# Editing a minibinder against an RND transporter

The target is an RND transporter from Pseudomonadota.

Target sequence: MAGANVNAQAQEHAGHDMASATPNSADTALSVGEIKKVDRDTGKLTIKHGALTNLNMPGMTMAFKVQDPSMLDQVKAGDNIHFRVENLNGSLTVTKLETAK

Starting binder sequence: SNISLKEIGTIRAFINLVREVPEGAIDEKIRALKRIRRRIRRALRIEKDPEKRRKLEEALREVIELIRFLERLKAANQ

Structure prediction before any mutation:
């Protein structure tokens, strides 16, 4: 059941559903991805990512600008990350970035 | 429920990013664009606001053209 009835679904608790990440941590809603390329000349990260739920966009591989250039120094190709993309004036831009594991 | 103006703007930004990256993950891009195309087509069936209709129609044309381009690029790389 994909329904979002909180009472019925929540009674099973999220104790063992690792694949069913709840989106209810909304203000910390980071997406997951893997860095495929760091492009310092353009200031972009190519990321193979899961759904961008804050933007209602499906998972795919895309190159995003970074808001803070120091983000390019925090990661390398192959890294798993948690990150956030925002539409800043028509530009999809990485606004938060954390290395995972 | 129907697509908001904010969501249309995000779809347009996504289309622009796909145009900038001609390489890599072409099948994923085509699949995502086909989902967006279906969503726009469904929205156009019920949307009555002329401004939103025009924006949706423009986005739809762009998505269709981009899918066609990526399919040709995929075929050329085989």
């Amino acid at each position: 059941m994909a329904g979002a009835n909180v009472n019925a679904q929540a009674q099973e608790h999220a104790g063992h559903d690792m694949a069913s990440a709840t989106p209810n941590s909304a203000d910390t809603a980071l997406s997951v991805g893997e860095i495929k390329k760091v492009d310092r000349d353009t200031g972009k990260l190519t990321i193979k990512h899961g759904a961008l739920t804050n933007l209602n966009m499906p998972g795919m591989t895309m190159a995003f600008k970074v808001q803070d250039p120091s983000m390019l120094d925090q990661v390398k190709a192959g890294d798993n990350i948690h990150f956030r993309v925002e539409n800043l004036n028509g530009s999809l831009t990485v606004t938060k970035l954390e290395t995972a594991k | 429920s129907n697509i908001s103006l904010k969501e249309i703007g995000t779809i347009r930004a996504f289309i622009n990013l796909v145009r900038e990256v001609p390489e890599g993950a072409i099948d994923e891009k085509i699949r995502a664009l086909k989902r967006i195309r279906r969503r726009i087509r469904r929205a156009l069936r019920i949307e009555k606001d002329p401004e939103k209709r025009r924006k949706l129609e423009e986005a739809l044309r762009e998505v269709i053209e981009l899918i066609r381009f990526l399919e040709r690029l995929k075929a050329a790389n085989q």

All structures and binding outcomes here are computational predictions, not measurements.

## Design 1

Q: What does the binder edit Phe14Gln do to predicted target engagement?

A: Engagement is probably much weaker. In the starting design, Phe14 sits on the binder's first helix and rests against target Met57, Met60, Met62 and Leu92. With glutamine there, no reliable bound arrangement emerges. A polar amide is presumably a poor substitute for an aromatic ring among these nonpolar side chains. The starting sequence remains the working design.

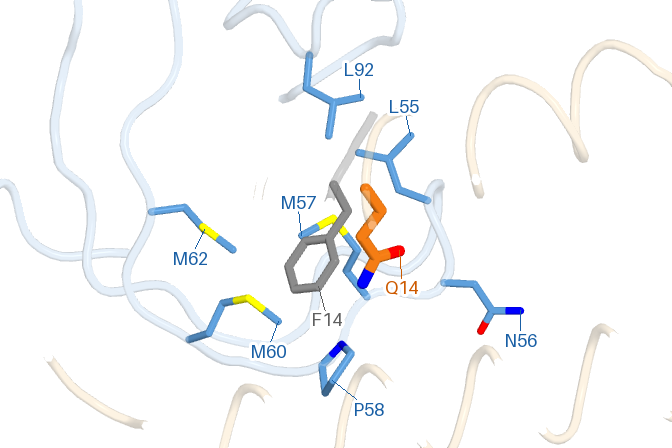
Phe14Gln, with the old side chain in gray, the new one in orange and target residues, including Met57, Met60, Met62 and Leu92, in blue. The close-ups each come from a single predicted structure, whose polar contacts are dashed; the text counts only contacts that most of the models share.

## Design 2

Q: Is the Phe14Leu variant predicted to bind more weakly than the working design, or more strongly?

A: Far more weakly, most likely. Leucine is hydrophobic like the ring it replaces, yet the binder no longer has a clear placement on the target. This suggests that the target's methionine patch also needs the size or flat face of phenylalanine, which generally pairs well with methionine sulfur. Phe14 stays.

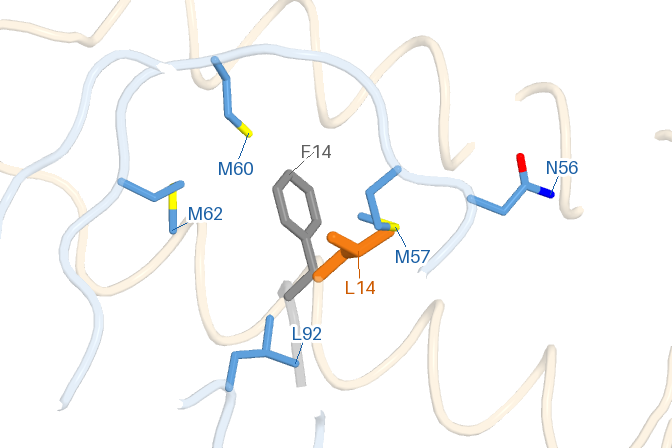
Phe14Leu, laid onto the earlier design's pose, with target Met57, Met60, Met62 and Leu92.

## Design 3

Q: How would modelled binding shift if the binder took on Glu28Leu?

A: It would likely weaken sharply. Glu28, on the binder's second helix, forms a salt bridge with target Lys48, lies against target Met60 and hydrogen-bonds to target Thr61, including its backbone. A leucine side chain can supply neither charge nor hydrogen bonds, which may be why the variant cannot be positioned with confidence. The edit is dropped.

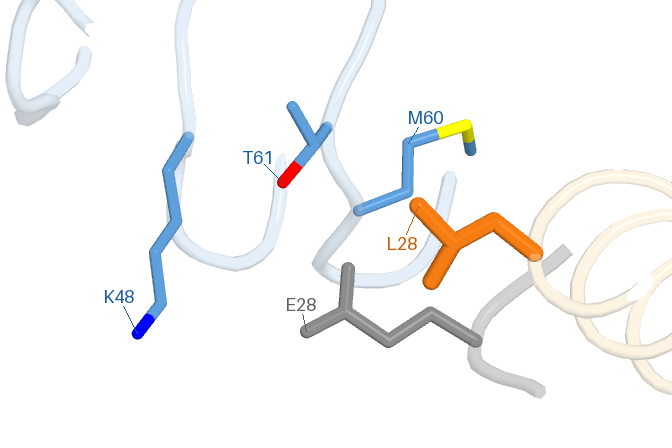
Glu28Leu beside target Lys48, Met60 and Thr61.

## Design 4

Q: Is Phe14Val expected to be affinity-enhancing, affinity-reducing or affinity-neutral?

A: Affinity-reducing, by prediction. The short, branched valine still touches target Met57 but no longer reaches Met60, Met62 or Leu92. Elsewhere, binder Arg35 meets target Pro58, while binder Glu20 loses its salt bridge to target Lys44 and binder Lys29 leaves target Met60. Valine appears too small to span the patch, and the working design keeps Phe14.

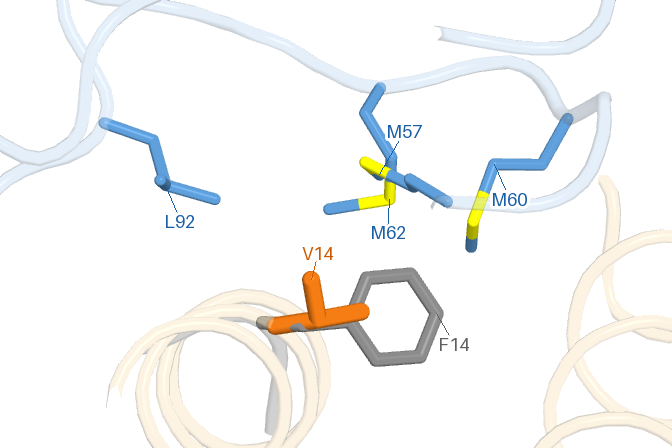
Phe14Val with target Met57, Met60, Met62 and Leu92.

## Design 5

Q: Is computed binding gained or reduced with Thr10Met?

A: Predicted binding is greatly reduced. Thr10, on the binder's first helix, sits against target Leu55, and the methionine variant yields no trustworthy complex. Although methionine is chemically compatible with a leucine neighbour, its longer side chain may not fit here. Thr10 is retained.

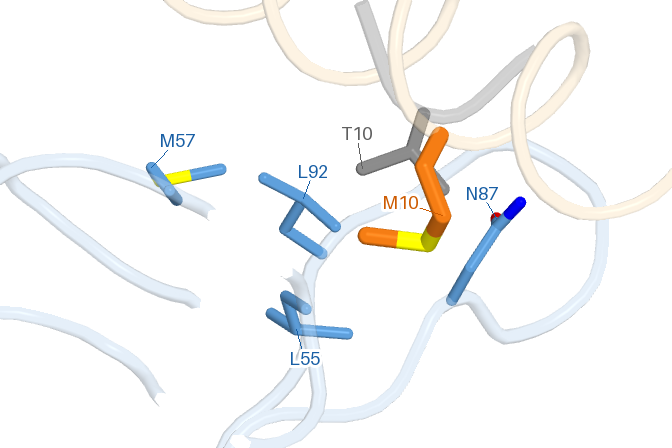
Thr10Met near target Leu55, Met57, Asn87 and Leu92.

## Design 6

Q: What is the predicted consequence of Gly24Ile for target engagement?

A: Probably stronger engagement. Position 24 lies in the loop between the binder's first and second helices, and neither glycine nor isoleucine makes a lasting target contact at this stage. The new contact is elsewhere, between binder Ile36 and target Met57. Replacing a flexible glycine might stiffen the loop and adjust the helices, but the contacts do not establish a cause. Gly24Ile enters the working design.

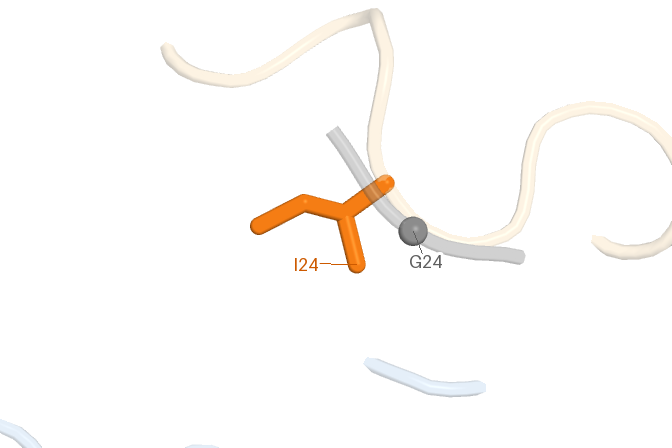
Gly24Ile, with no target residue close enough to be drawn.

## Design 7

Q: With Ala32Phe added, would the working design be expected to bind more weakly or more strongly?

A: Much more weakly, most likely. On the binder's second helix, Ala32 touches target Pro58, whereas phenylalanine also covers Met57 and Met60. Binder Phe14 meanwhile leaves target Met60 and picks up Leu52, Leu55 and Phe64. The salt bridges from binder Glu20 to target Lys44 and from binder Glu28 to target Lys48 disappear. In this sequence, the added ring seems to gain local packing at the cost of disturbing the wider interface. The working design is unchanged.

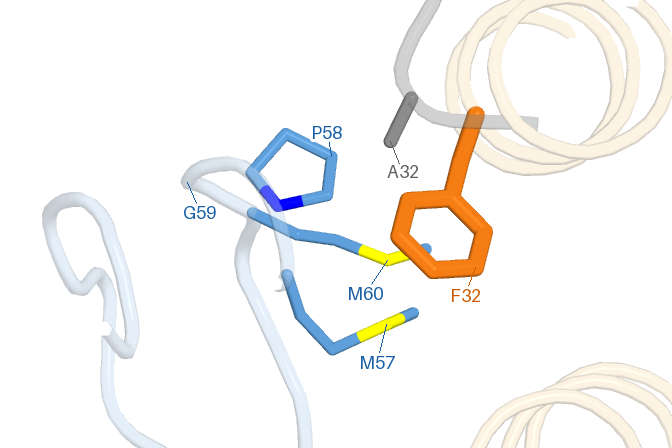
Ala32Phe with target Met57, Pro58, Gly59 and Met60.

## Design 8

Q: How would predicted binding shift with Ala25Gln?

A: It would probably weaken a great deal. Ala25, in the binder's loop, only grazes target Thr61, while glutamine presses against it. The backbone of binder Gly9 takes over from binder Thr10 in hydrogen-bonding to target Asn87. Binder Ile11 loses target Met57, and binder Phe14 loses target Leu92. Extra bulk in the loop may nudge the first helix out of place. Ala25 stays.

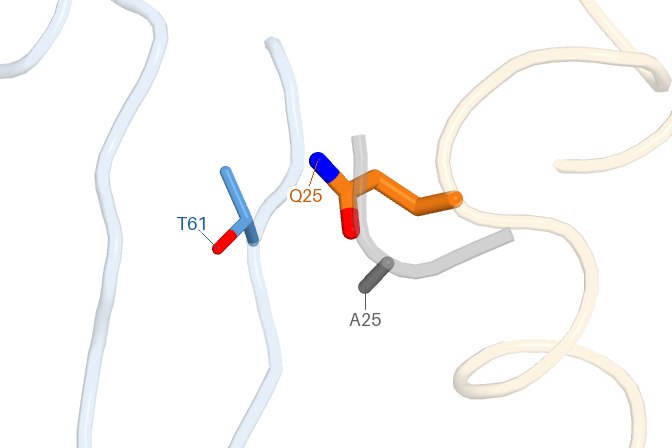
Ala25Gln beside target Thr61.

## Design 9

Q: Is Lys29Tyr predicted to be affinity-enhancing, affinity-reducing or affinity-neutral?

A: Strongly affinity-enhancing, as modelled. Lys29, on the binder's second helix, leans on target Met60. Tyrosine keeps that contact, extends to target Met62 and hydrogen-bonds to the backbone of target Thr61. An aromatic ring with a polar tip plausibly suits this strand, which offers both methionines and accessible backbone.

Along the binder's first helix, Glu7 gains a hydrogen bond to target Asn56, the Gly9 backbone gains one to target Asn87, and Ala13 meets target Gly90. Binder Thr10, Ile11 and Phe14 lose the same contacts as in design 8, so those losses alone cannot explain that earlier result. Lys29Tyr joins Gly24Ile in the working design.

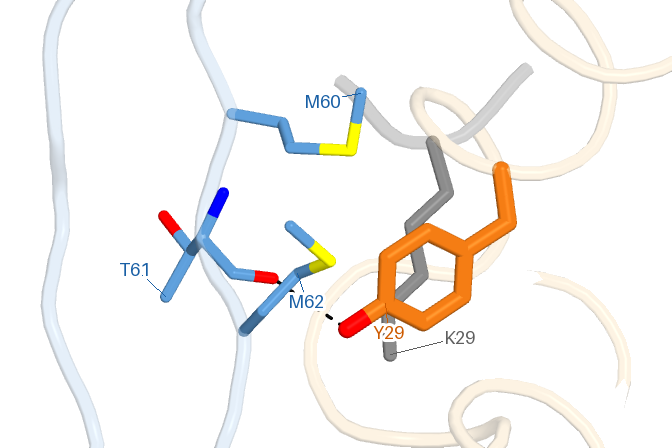
Lys29Tyr with target Met60, Thr61 and Met62.

## Design 10

Q: With Ile24 and Tyr29 now in the binder, is modelled binding gained or reduced by Phe14Leu?

A: It is expected to be greatly reduced. Binder Phe14 here contacts target Met57, Met60 and Met62, and leucine again leaves the bound arrangement uncertain. The gains elsewhere apparently cannot make up for losing this ring. The edit is set aside.

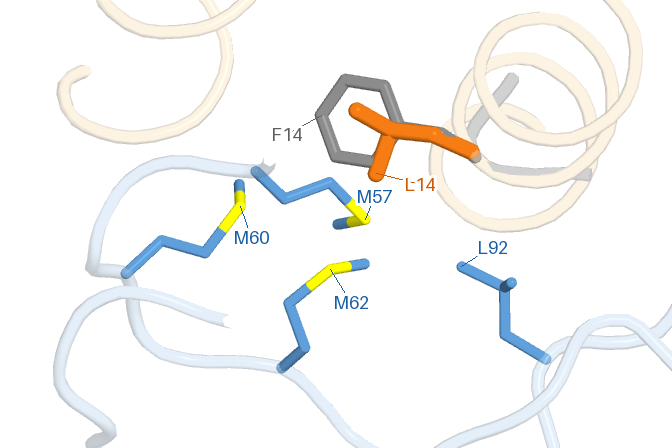
Phe14Leu near target Met57, Met60, Met62 and Leu92.

## Design 11

Q: What do Val21His and Ala32Phe together do to predicted target engagement?

A: They probably strengthen it. In the binder's loop, Val21 has no consistent target partner, whereas histidine hydrogen-bonds to target Lys44 and rests against both Lys44 and Ala63. Binder Ala32 only brushes target Met60 in the working design, while phenylalanine covers target Met57, Pro58 and Met60. Binder Tyr29 gives up its contact with target Met62.

Neither edit is tested alone on this working design, so neither can take the credit. The contrast with design 7 suggests that the effect of binder Phe32 depends on its surroundings, which now include Tyr29 and His21. Both edits are carried forward.

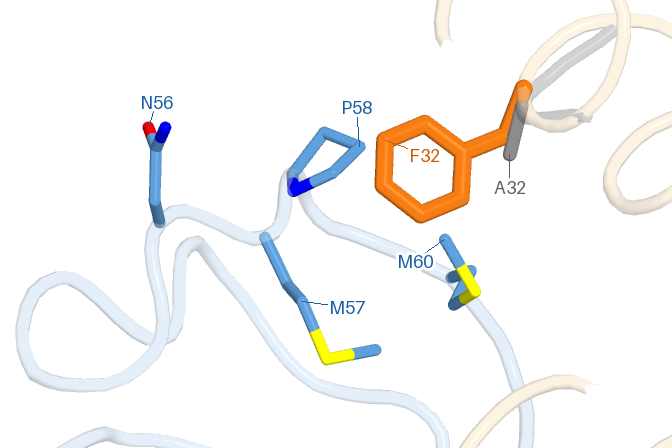
Ala32Phe, one of the paired edits, with target Asn56, Met57, Pro58 and Met60.

## Design 12

Q: Is the Ala25Arg variant predicted to bind more weakly than the working design, or more strongly?

A: More weakly, most likely. Arginine, like alanine, makes only glancing contact with target Thr61, and neighbouring binder Ile24 loses the contact it has by now formed with target Thr46. The long, charged side chain seems to unsettle the loop without finding a partner. The edit is not kept.

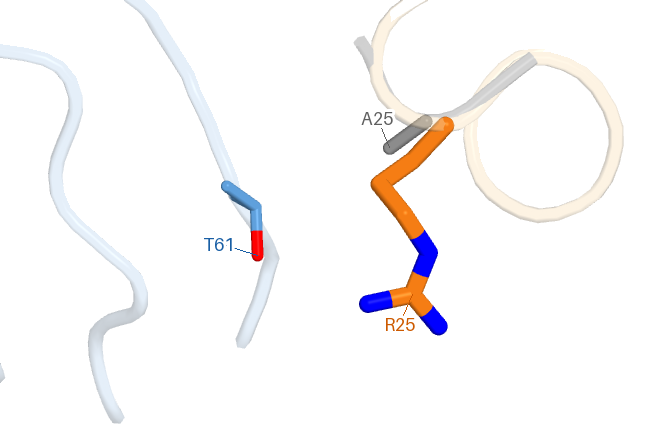
Ala25Arg beside target Thr61.

## Design 13

Q: How would computed binding shift if the binder took on Thr10Trp?

A: It would likely weaken. Tryptophan lies against target Leu55 just as threonine does, so the contacts do not explain the decline. Taken with Thr10Met, the result hints that this position prefers a small side chain, or threonine's hydroxyl group. Thr10 remains.

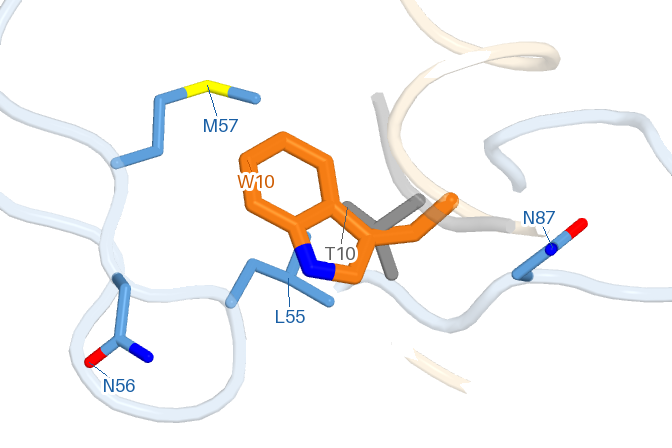
Thr10Trp with target Leu55, Asn56, Met57 and Asn87.

## Design 14

Q: Which describes Ala25Tyr as modelled: affinity-enhancing, affinity-reducing or affinity-neutral?

A: Strongly affinity-reducing, according to the prediction. Tyrosine makes fuller contact with target Thr61 than alanine does, but binder Ile24 again parts from target Thr46. Glutamine, arginine and tyrosine differ in chemistry and all do worse than alanine, so size is the likeliest shared problem. The working design keeps Ala25.

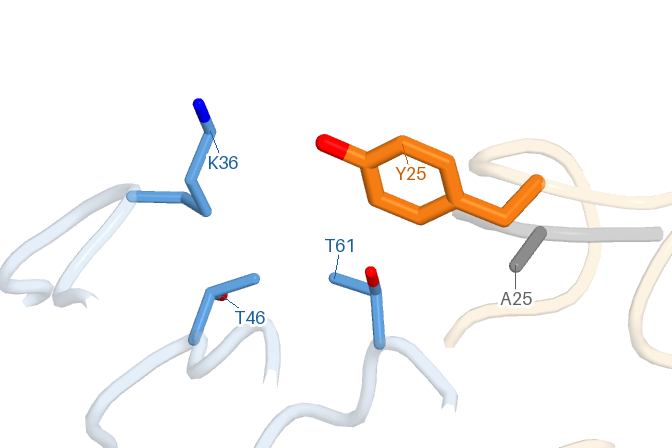
Ala25Tyr with target Lys36, Thr46 and Thr61.

## Design 15

Q: Is modelled binding gained or reduced with His21Leu?

A: Neither; predicted binding is about the same. Leucine loses histidine's hydrogen bond and packing with target Lys44 and only skims target Ala63. Those histidine contacts therefore appear to contribute little overall, a reminder that a visible hydrogen bond need not be an important one. His21 stays in the working design.

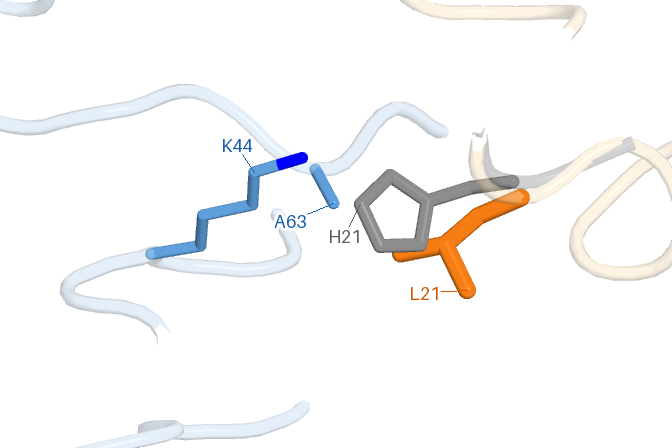
His21Leu near target Lys44 and Ala63.

## Design 16

Q: What is the expected consequence of Phe14Ser together with Glu28Thr for target engagement?

A: Probably far weaker engagement. In the working design, binder Phe14 sits among target Met57, Met60 and Met62, while binder Glu28 touches target Met60 and hydrogen-bonds to the backbone of target Thr61. With both side chains shortened, no dependable binding geometry is found. The loss cannot be assigned to either edit, although earlier designs show that both positions are sensitive. Neither edit is kept.

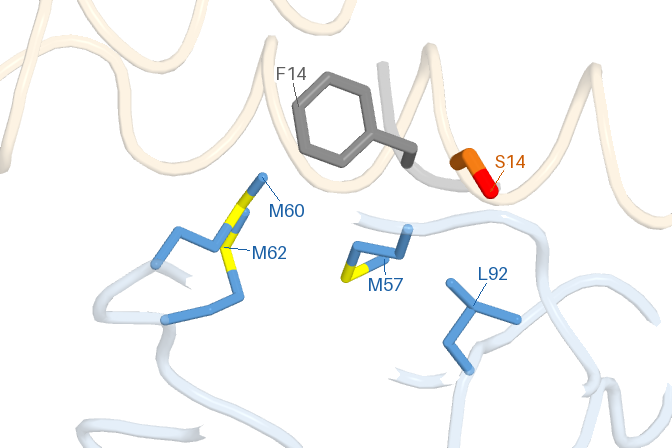
Phe14Ser, one of the paired edits, with target Met57, Met60, Met62 and Leu92.

## The final design

The best overall is design 11, which carries Val21His, Gly24Ile, Lys29Tyr and Ala32Phe. It is predicted to bind far better than the starting design, and its interface is modelled with confidence.

Final binder sequence: SNISLKEIGTIRAFINLVREHPEIAIDEYIRFLKRIRRRIRRALRIEKDPEKRRKLEEALREVIELIRFLERLKAANQ

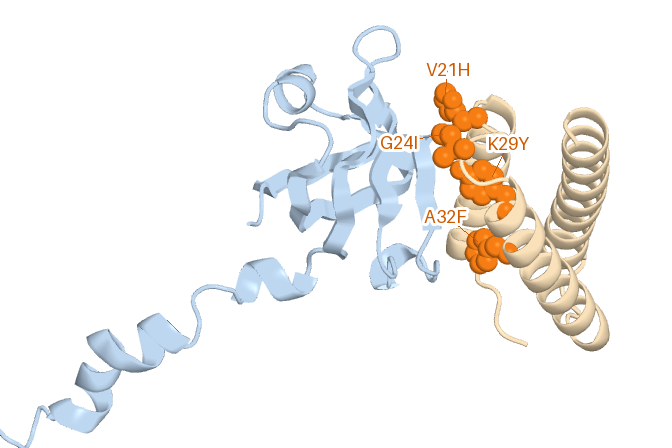
The whole final complex, with the target in pale blue, the binder in pale orange and the side chains that differ from the start as orange spheres.

## What this target wants from a binder

The predictions favor aromatic side chains over the target's Met57, Met60 and Met62. Binder Phe14 is central, since every replacement tried, polar or aliphatic, does worse. Tyrosine at binder position 29 gives the largest predicted gain from a single edit, combining methionine packing with a hydrogen bond to the backbone of target Thr61. Glutamate at binder position 28 bonds to that backbone too and is favored over leucine. Binder Phe32 extends the aromatic cover to target Pro58, but is supported only in the company of Tyr29 and the changed position 21.

Around this core, the predictions favor threonine at binder position 10, alanine at 25 and isoleucine over glycine at 24, where it ends up against target Thr46 and Thr61. Binder position 21 accepts histidine or leucine about equally. Binder Leu17 contacts target Met62, Ala63, Phe64 and Leu92, and binder Glu20 pairs with target Lys44, though no edit tests either.

The changes to avoid, on these predictions, are removing the ring at binder position 14, replacing Glu28 with a nonpolar residue such as leucine, and adding bulk at position 10 or 25.